Tuning a minibinder against a Jeotgalibacillus VOC family protein

An aspartate sits where a helix of the target gives way to a long loop, bringing a negative charge to the binding site. The target is a VOC family protein from Jeotgalibacillus, possibly just one domain of it, and the binder is a 69-residue helical minibinder. Every structure and binding effect described here is computed, and none is measured.

Target sequence: MKLKMLTIFVTDFERAISFYRDLLDWKLLEQDDYHLAFNAFGTEVHCYLAEKNTSPGDYSNEARTVFVFEVNDIDQKMHEMLEKDITFLHTKPNQNSFSKYAAFVDPFGNVHEICEMLKTP

Starting binder: SGYSDEEVRRAARTVQEWSPDPNDDLELKVLNASATLAQILGRRLTPEERSRARRRAREIFAEMARAAQ

Here is the predicted structure of the unmutated complex.
Amino acid sequence: MKLKMLTIFVTDFERAISFYRDLLDWKLLEQDDYHLAFNAFGTEVHCYLAEKNTSPGDYSNEARTVFVFEVNDIDQKMHEMLEKDITFLHTKPNQNSFSKYAAFVDPFGNVHEICEMLKTP
Amino acid sequence: SGYSDEEVRRAARTVQEWSPDPNDDLELKVLNASATLAQILGRRLTPEERSRARRRAREIFAEMARAAQ
């Protein structure tokens, strides 16, 4: 099986469009009463309605899946997103052996990450 | 105007709980507190609201640092 698309559950389509299209510059491909479809810079992401928001919970200490979006300069991108009132779960990028990364939250409590890949010597 | 001091304190406490390391960059914590306030309010802040919230958040983080002594 191959990964076909990503799914995000949201509680309000207008707020989802305000966040993903207007703040994150994703392209809205389709909207009907039952779902949204976005192009997130080459990745197809669909949103469906849920009854309740979620919360970040104990992020990174609970098992969960997060989507990770690559950026060129994580420090600059993090500042740009903060100026757009996007909340981060980290006050600075974290680093592992191959990337810098930071987690952000959508209006519904869904957690995603941005990352910058480190150059290997 | 559109928010209370308690809402700013809530935002600052939330950021502090996510990033308790005393060596964390204060300016990034302050930026994140104003963004978190916007999340709590369910709307964007105006530039004036954001600037005022950041000044207040800086004071609150300083209070938290002293209380941790």

That aspartate is the target's D85. At the start, the binder's second helix lies along the target from L82 to T91, with the first helix reaching the T91 end and the third helix and its preceding loop meeting the other. Each variant makes one substitution in the incumbent, the best binder so far, and is judged against it.

1. Is A to G at position 38 expected to increase the binder's affinity for the target? No; a large decrease is expected. A38, in the second helix, rests against the target's D85, and with glycine there the complex cannot be modelled with confidence. Losing the methyl group probably removes a close fit and loosens the helix as well. The starting design remains the incumbent.

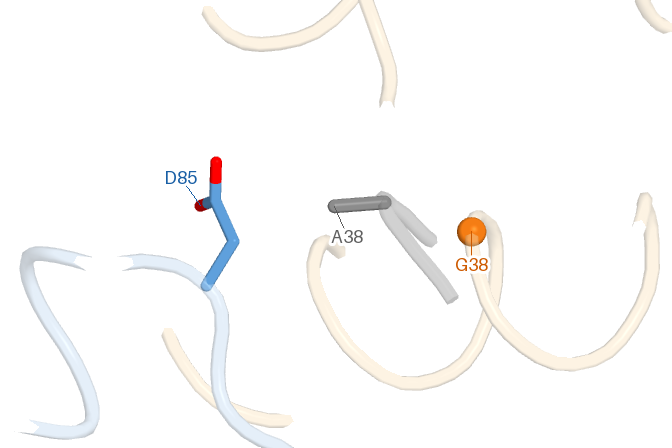
A to G at binder position 38 beside the target's D85, with the old side chain gray, the new one orange and target residues blue. Only one of the repeated predictions is pictured each time, with dashes for its possible hydrogen bonds; the discussion ignores those that don't recur across predictions.

2. Would swapping the incumbent for the variant with L to M at position 28 improve our hit? Yes, a large improvement is predicted. In the second helix, L28 lies against the target's T91 and K92, whereas M28 keeps T91 and trades K92 for H79. The flexible, unbranched methionine seems better able to span the gap between the target's loop and helix, even though the binder's S19 loses its hydrogen bonding to T91. This variant becomes the incumbent.

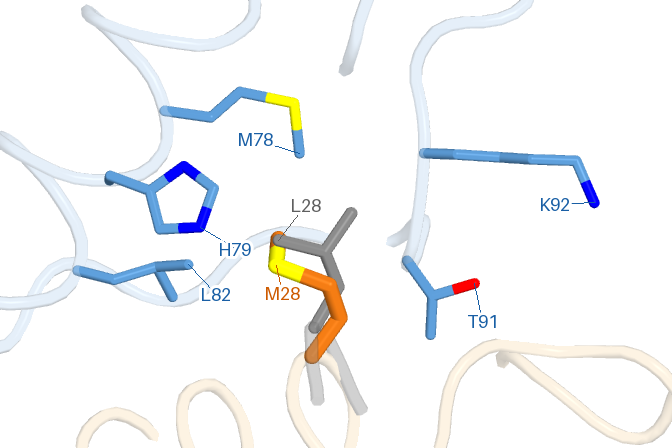
L to M at position 28, with the target's M78, H79, L82, T91 and K92.

3. What's the predicted effect of R to M at position 44 on binding? Negative. R44, in the loop after the second helix, leans on the target's L23 and K84, hydrogen-bonds to the backbone of E83 and forms a salt bridge with D85. Methionine retains only L23. It can imitate arginine's greasy stem but not its charged tip, which likely accounts for the decline. R44 stays.

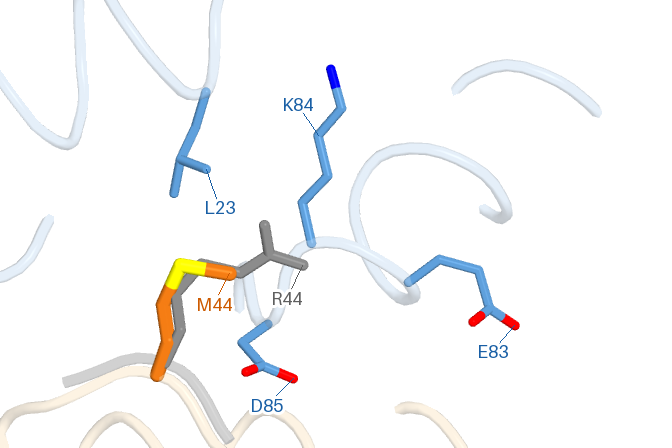
R to M at position 44, with the target's L23, E83, K84 and D85.

4. Could you help me understand how W to L at position 18 affects recognition of the target? Recognition is predicted to suffer. W18, in the first helix, covers the target's T87 and L89, while leucine reaches only L89. The binder's D24 and A35 also slip off the target's T91 and I86, respectively. A small branched side chain may be a poor replacement for a flat ring on this loop. The incumbent stands.

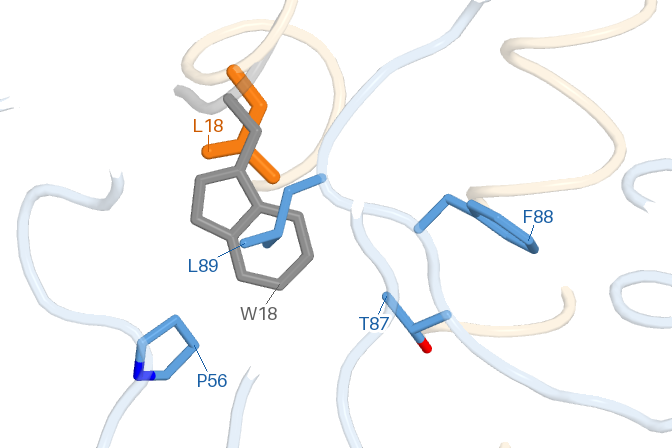
W to L at position 18, with the target's P56, T87, F88 and L89.

5. What outcome would you predict for complex formation with L to E at position 45? It is predicted to be strongly disfavoured. The binder's loop residue L45 touches the target's D85 and hydrogen-bonds to it through its own backbone. With glutamate, no reliable binding arrangement emerges. A negative charge placed beside D85 would be expected to repel it, so that is the likely cause. L45 is kept.

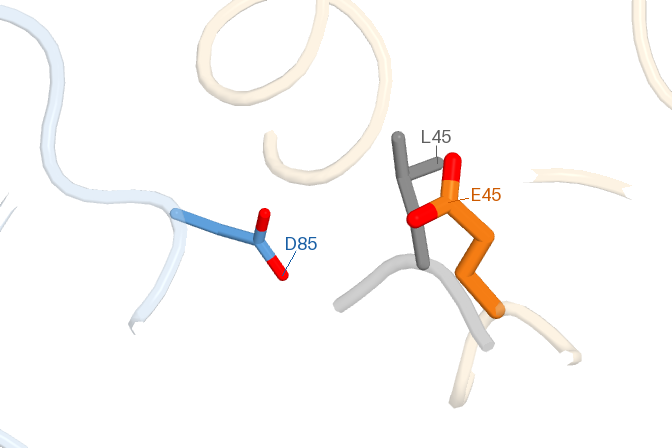
L to E at position 45, with the target's D85.

6. Should the variant with R to K at position 50 be considered a downgrade from the incumbent? No, it is predicted to be essentially a lateral move. R50, in the third helix, makes a salt bridge with the target's D85. Lysine preserves it and adds a salt bridge to E83 and a hydrogen bond to that residue's backbone, for no net benefit. Either positive side chain appears to suit this acidic patch. The incumbent keeps R50.

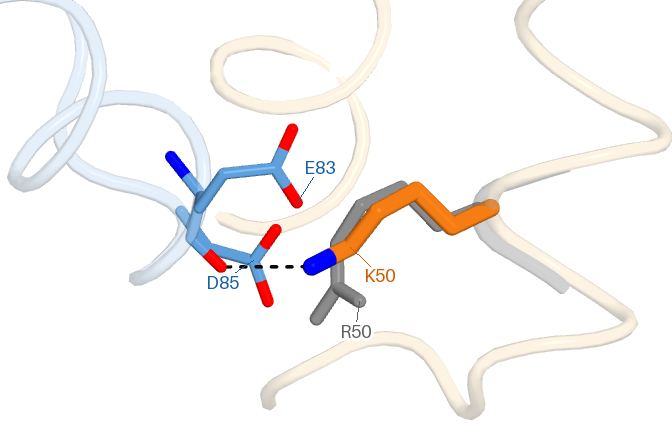
R to K at position 50, with the target's E83 and D85.

7. Is D to E at position 24 expected to raise affinity? No; a decrease is expected. D24, in the loop before the second helix, sits against the target's T91 and pairs with K92. Glutamate holds on to the salt bridge but leaves T91, and the binder's A35 loses the target's I86. Since the charge is unchanged, the extra length is the probable trouble. D24 stays.

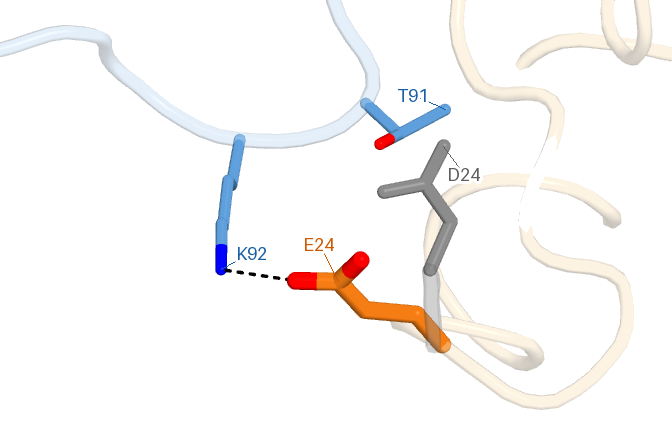
D to E at position 24, with the target's T91 and K92.

8. Would trading the incumbent for the variant with S to E at position 34 improve the hit? No, a large setback is predicted. S34, in the second helix, only grazes the target's D85. Glutamate brings its own carboxylate close to that residue, so a nearly silent position becomes a likely source of repulsion, and the added bulk may cost something too. The substitution is dropped.

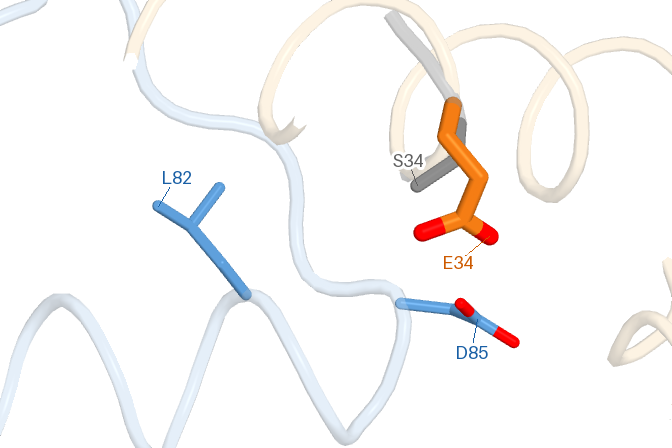
S to E at position 34, with the target's L82 and D85.

9. In brief, what's the predicted effect of D to H at position 24 on binding? Strongly negative. Where aspartate touches the target's T91 and pairs with K92, histidine leaves the binder without a dependable modelled position on the target. Its ring is bulkier and carries no negative charge, and either difference could contribute, though there are no trustworthy contacts to check. The incumbent is unchanged.

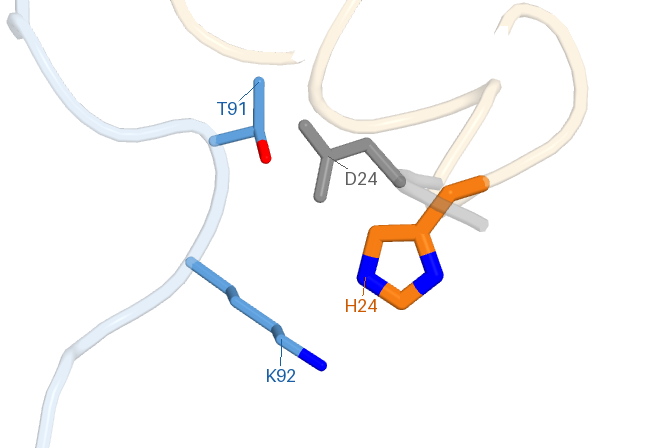
D to H at position 24, with the target's T91 and K92.

10. I wonder, what does D to F at position 24 do to recognition of the target? Recognition is predicted to suffer badly. Phenylalanine gives up the aspartate's contacts with the target's T91 and K92 and finds no lasting partner of its own. Together with glutamate and histidine, it suggests that this binder loop copes poorly with side chains larger than aspartate. D24 again stays.

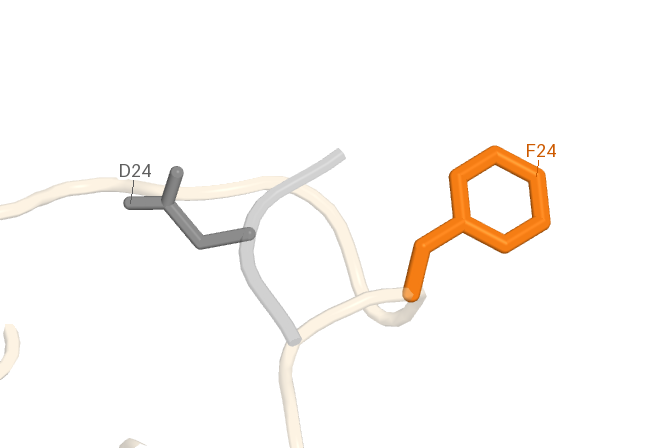
D to F at position 24, with the old binder laid onto the new pose and no target residue near enough to be drawn.

11. How does complex formation respond to N to A at position 32? It is predicted to be heavily disfavoured. N32, in the second helix, nestles against the target's L82 and F88 and hydrogen-bonds to the backbone of F88. The alanine variant yields no convincing model of the complex. A methyl group is presumably too short to fill the space by those hydrophobic residues, and it offers no hydrogen bond in compensation. The incumbent holds.

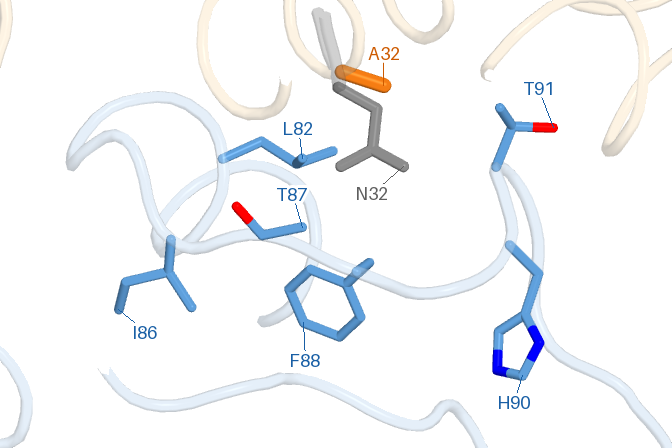
N to A at position 32, with the target's L82, I86, T87, F88, H90 and T91.

12. Is the variant with A to M at position 38 a downgrade from the incumbent? Yes, a large predicted downgrade. Methionine still touches the target's D85, as alanine does, but the binder's R44 loses its hold on the target's L23, K84 and E83 backbone. Gains elsewhere do not make up for it. The longer side chain probably crowds this corner, and with glycine also faring poorly, alanine looks like the size that fits. A38 is retained.

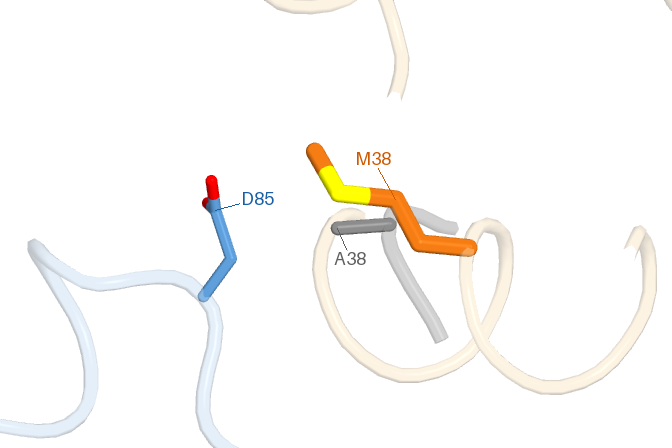
A to M at position 38, with the target's D85.

13. Should we expect R to A at position 44 to increase affinity? No; a large decrease is expected. Alanine keeps none of arginine's contacts with the target's L23, E83, K84 and D85, and the binder's A38 and L45 come away from D85 too. Methionine, which at least reaches L23, costs less, suggesting that both the length and the charged tip of arginine matter. R44 stays.

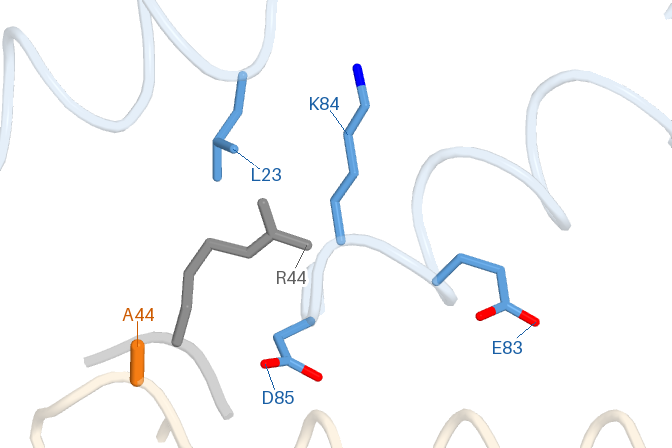
R to A at position 44, with the target's L23, E83, K84 and D85.

14. Would the variant with A to G at position 35 make a better hit than the incumbent? No, a setback is predicted. A35, in the second helix, tucks against the target's D85 and I86 while its backbone hydrogen-bonds to T87. Glycine keeps only the hydrogen bonding, and the binder's A38 also leaves D85. The methyl group seems to seat the helix on the target's loop, and may stiffen the helix too. A35 is kept.

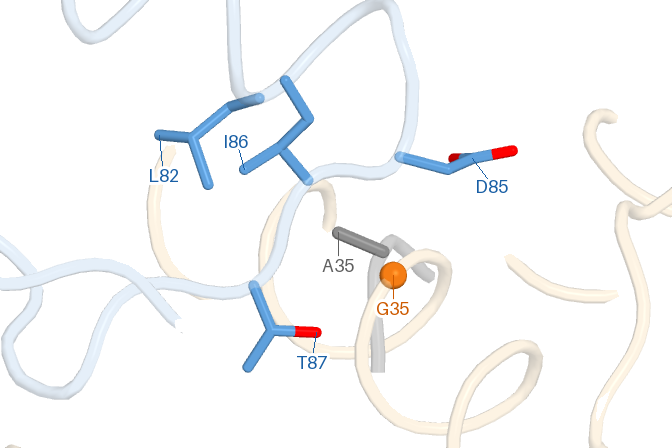
A to G at position 35, with the target's L82, D85, I86 and T87.

15. What, is the predicted effect of N to I at position 32 on binding? Positive. Isoleucine forfeits asparagine's hydrogen bond to the target's F88 backbone, but stays against L82 and F88 and extends to T91. The binder's A35, T36 and Q39 lose hydrogen bonds to the target's T87, although A35 now rests on it. Read alongside the alanine result, this suggests that filling the hydrophobic spot matters more than the polar bond. This variant, carrying M28 and I32, becomes the incumbent.

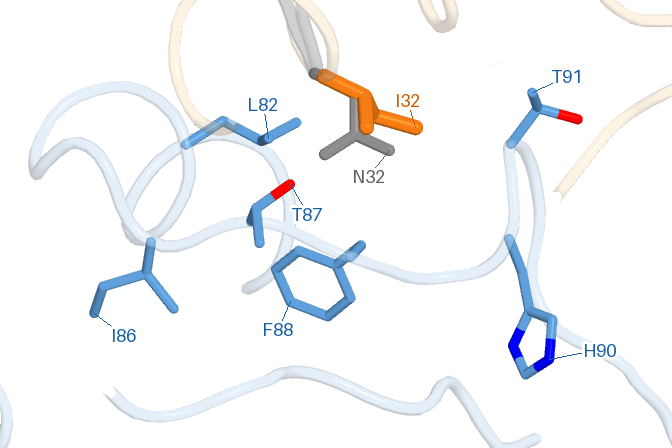
N to I at position 32, with the target's L82, I86, T87, F88, H90 and T91.

16. Could you explain what L to D at position 45 means for recognition of the target? Recognition is predicted to suffer severely. Leucine's contact and backbone hydrogen bond with the target's D85 give way to a close approach of like charges. The neighbouring R44 of the binder also lets go of the target's L23 and E83 backbone. As with glutamate here, repulsion from D85 is the natural reading. L45 remains.

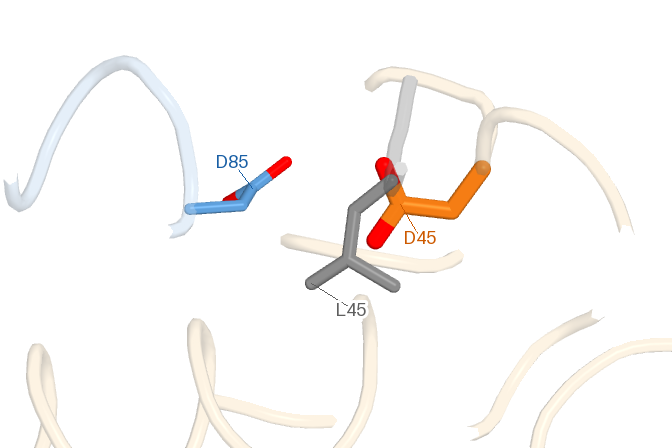
L to D at position 45, with the target's D85.

17. What would you predict for complex formation after W to F at position 18? It is predicted to be favoured. In the incumbent, W18 lies over the target's T87, F88 and L89. Phenylalanine shifts along the loop to L89 and H90, and the binder's D24 eases away from the target's T91. The contacts alone do not explain the gain, but given leucine's poorer showing, a compact aromatic ring may fit best. This variant becomes the incumbent, adding F18 to M28 and I32.

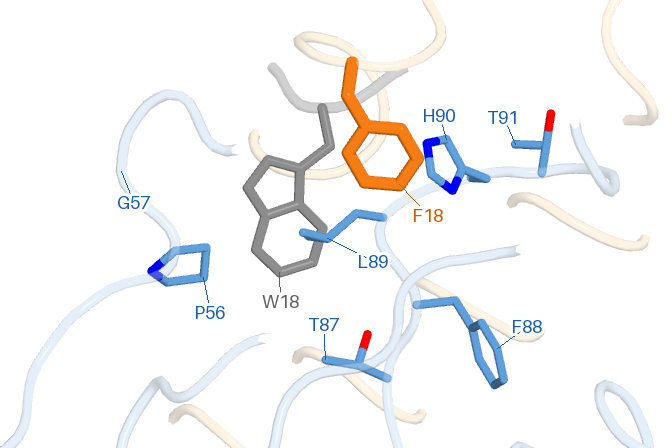
W to F at position 18, with the target's P56, G57, T87, F88, L89, H90 and T91.

18. We would like to know: is the variant with D to S at position 24 a downgrade? No, the prediction is essentially a lateral move. In this incumbent D24 merely brushes the target's T91. Serine makes no persistent contact, while the binder's D25 steps in to touch and hydrogen-bond to T91. The charge at position 24 thus looks dispensable in this background, and small size may be what separates serine from the earlier replacements. The incumbent keeps D24.

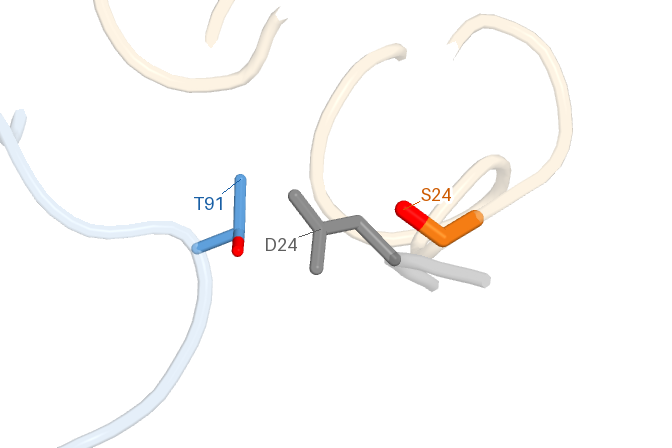
D to S at position 24, with the target's T91.

19. Is S to K at position 34 expected to strengthen binding? No; a decrease is expected. Serine has no regular partner on the target, whereas lysine gains a salt bridge with D85 and a hydrogen bond to the L82 backbone. However, the binder's L31, I32 and L45 lose contact with the target's L82, F88 and D85, respectively. A long side chain here, of either charge, may disturb how the helix sits. S34 stays.

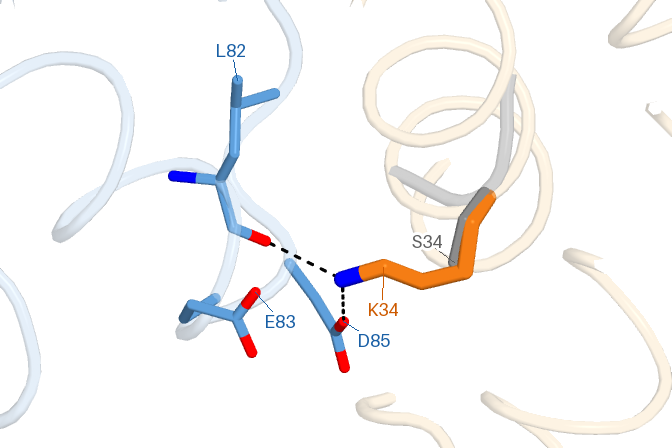
S to K at position 34, with the target's L82, E83 and D85.

The best design overall carries W to F at position 18, L to M at position 28 and N to I at position 32. It is predicted to bind far better than the starting design, and its interface is modelled with confidence.

Final binder: SGYSDEEVRRAARTVQEFSPDPNDDLEMKVLIASATLAQILGRRLTPEERSRARRRAREIFAEMARAAQ

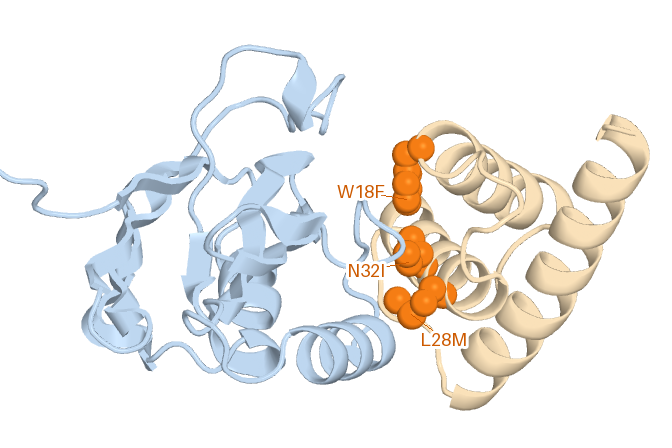
The whole final complex, with the target pale blue, the binder pale orange and the side chains that differ from the start as orange spheres.

What, then, does this target want from a binder? Along the target's H79, L82 and F88 to T91, the predictions favour well-fitted hydrophobic side chains: a compact aromatic ring at binder position 18, methionine at 28 and isoleucine at 32. The binder's L31, T36 and Q39 also meet the target, at L82, T87 and the V105–D106 strand respectively, but go untested.

Around the target's D85, the predictions favour a snug fit ringed by positive charge. That means alanine at binder positions 35 and 38, a long, charged arginine at 44, leucine kept at 45, and arginine or lysine at 50, with the untested R54 pairing with the target's E83. Positions 24 and 34 do best when small and polar.

The predictions argue against acidic residues at 34 or 45, glycine at 35 or 38, trimming 32 or 44 to alanine, and extra bulk at 24, 34 or 38. Even a new salt bridge to the target's D85 is not expected to pay when it comes at the cost of the surrounding packing.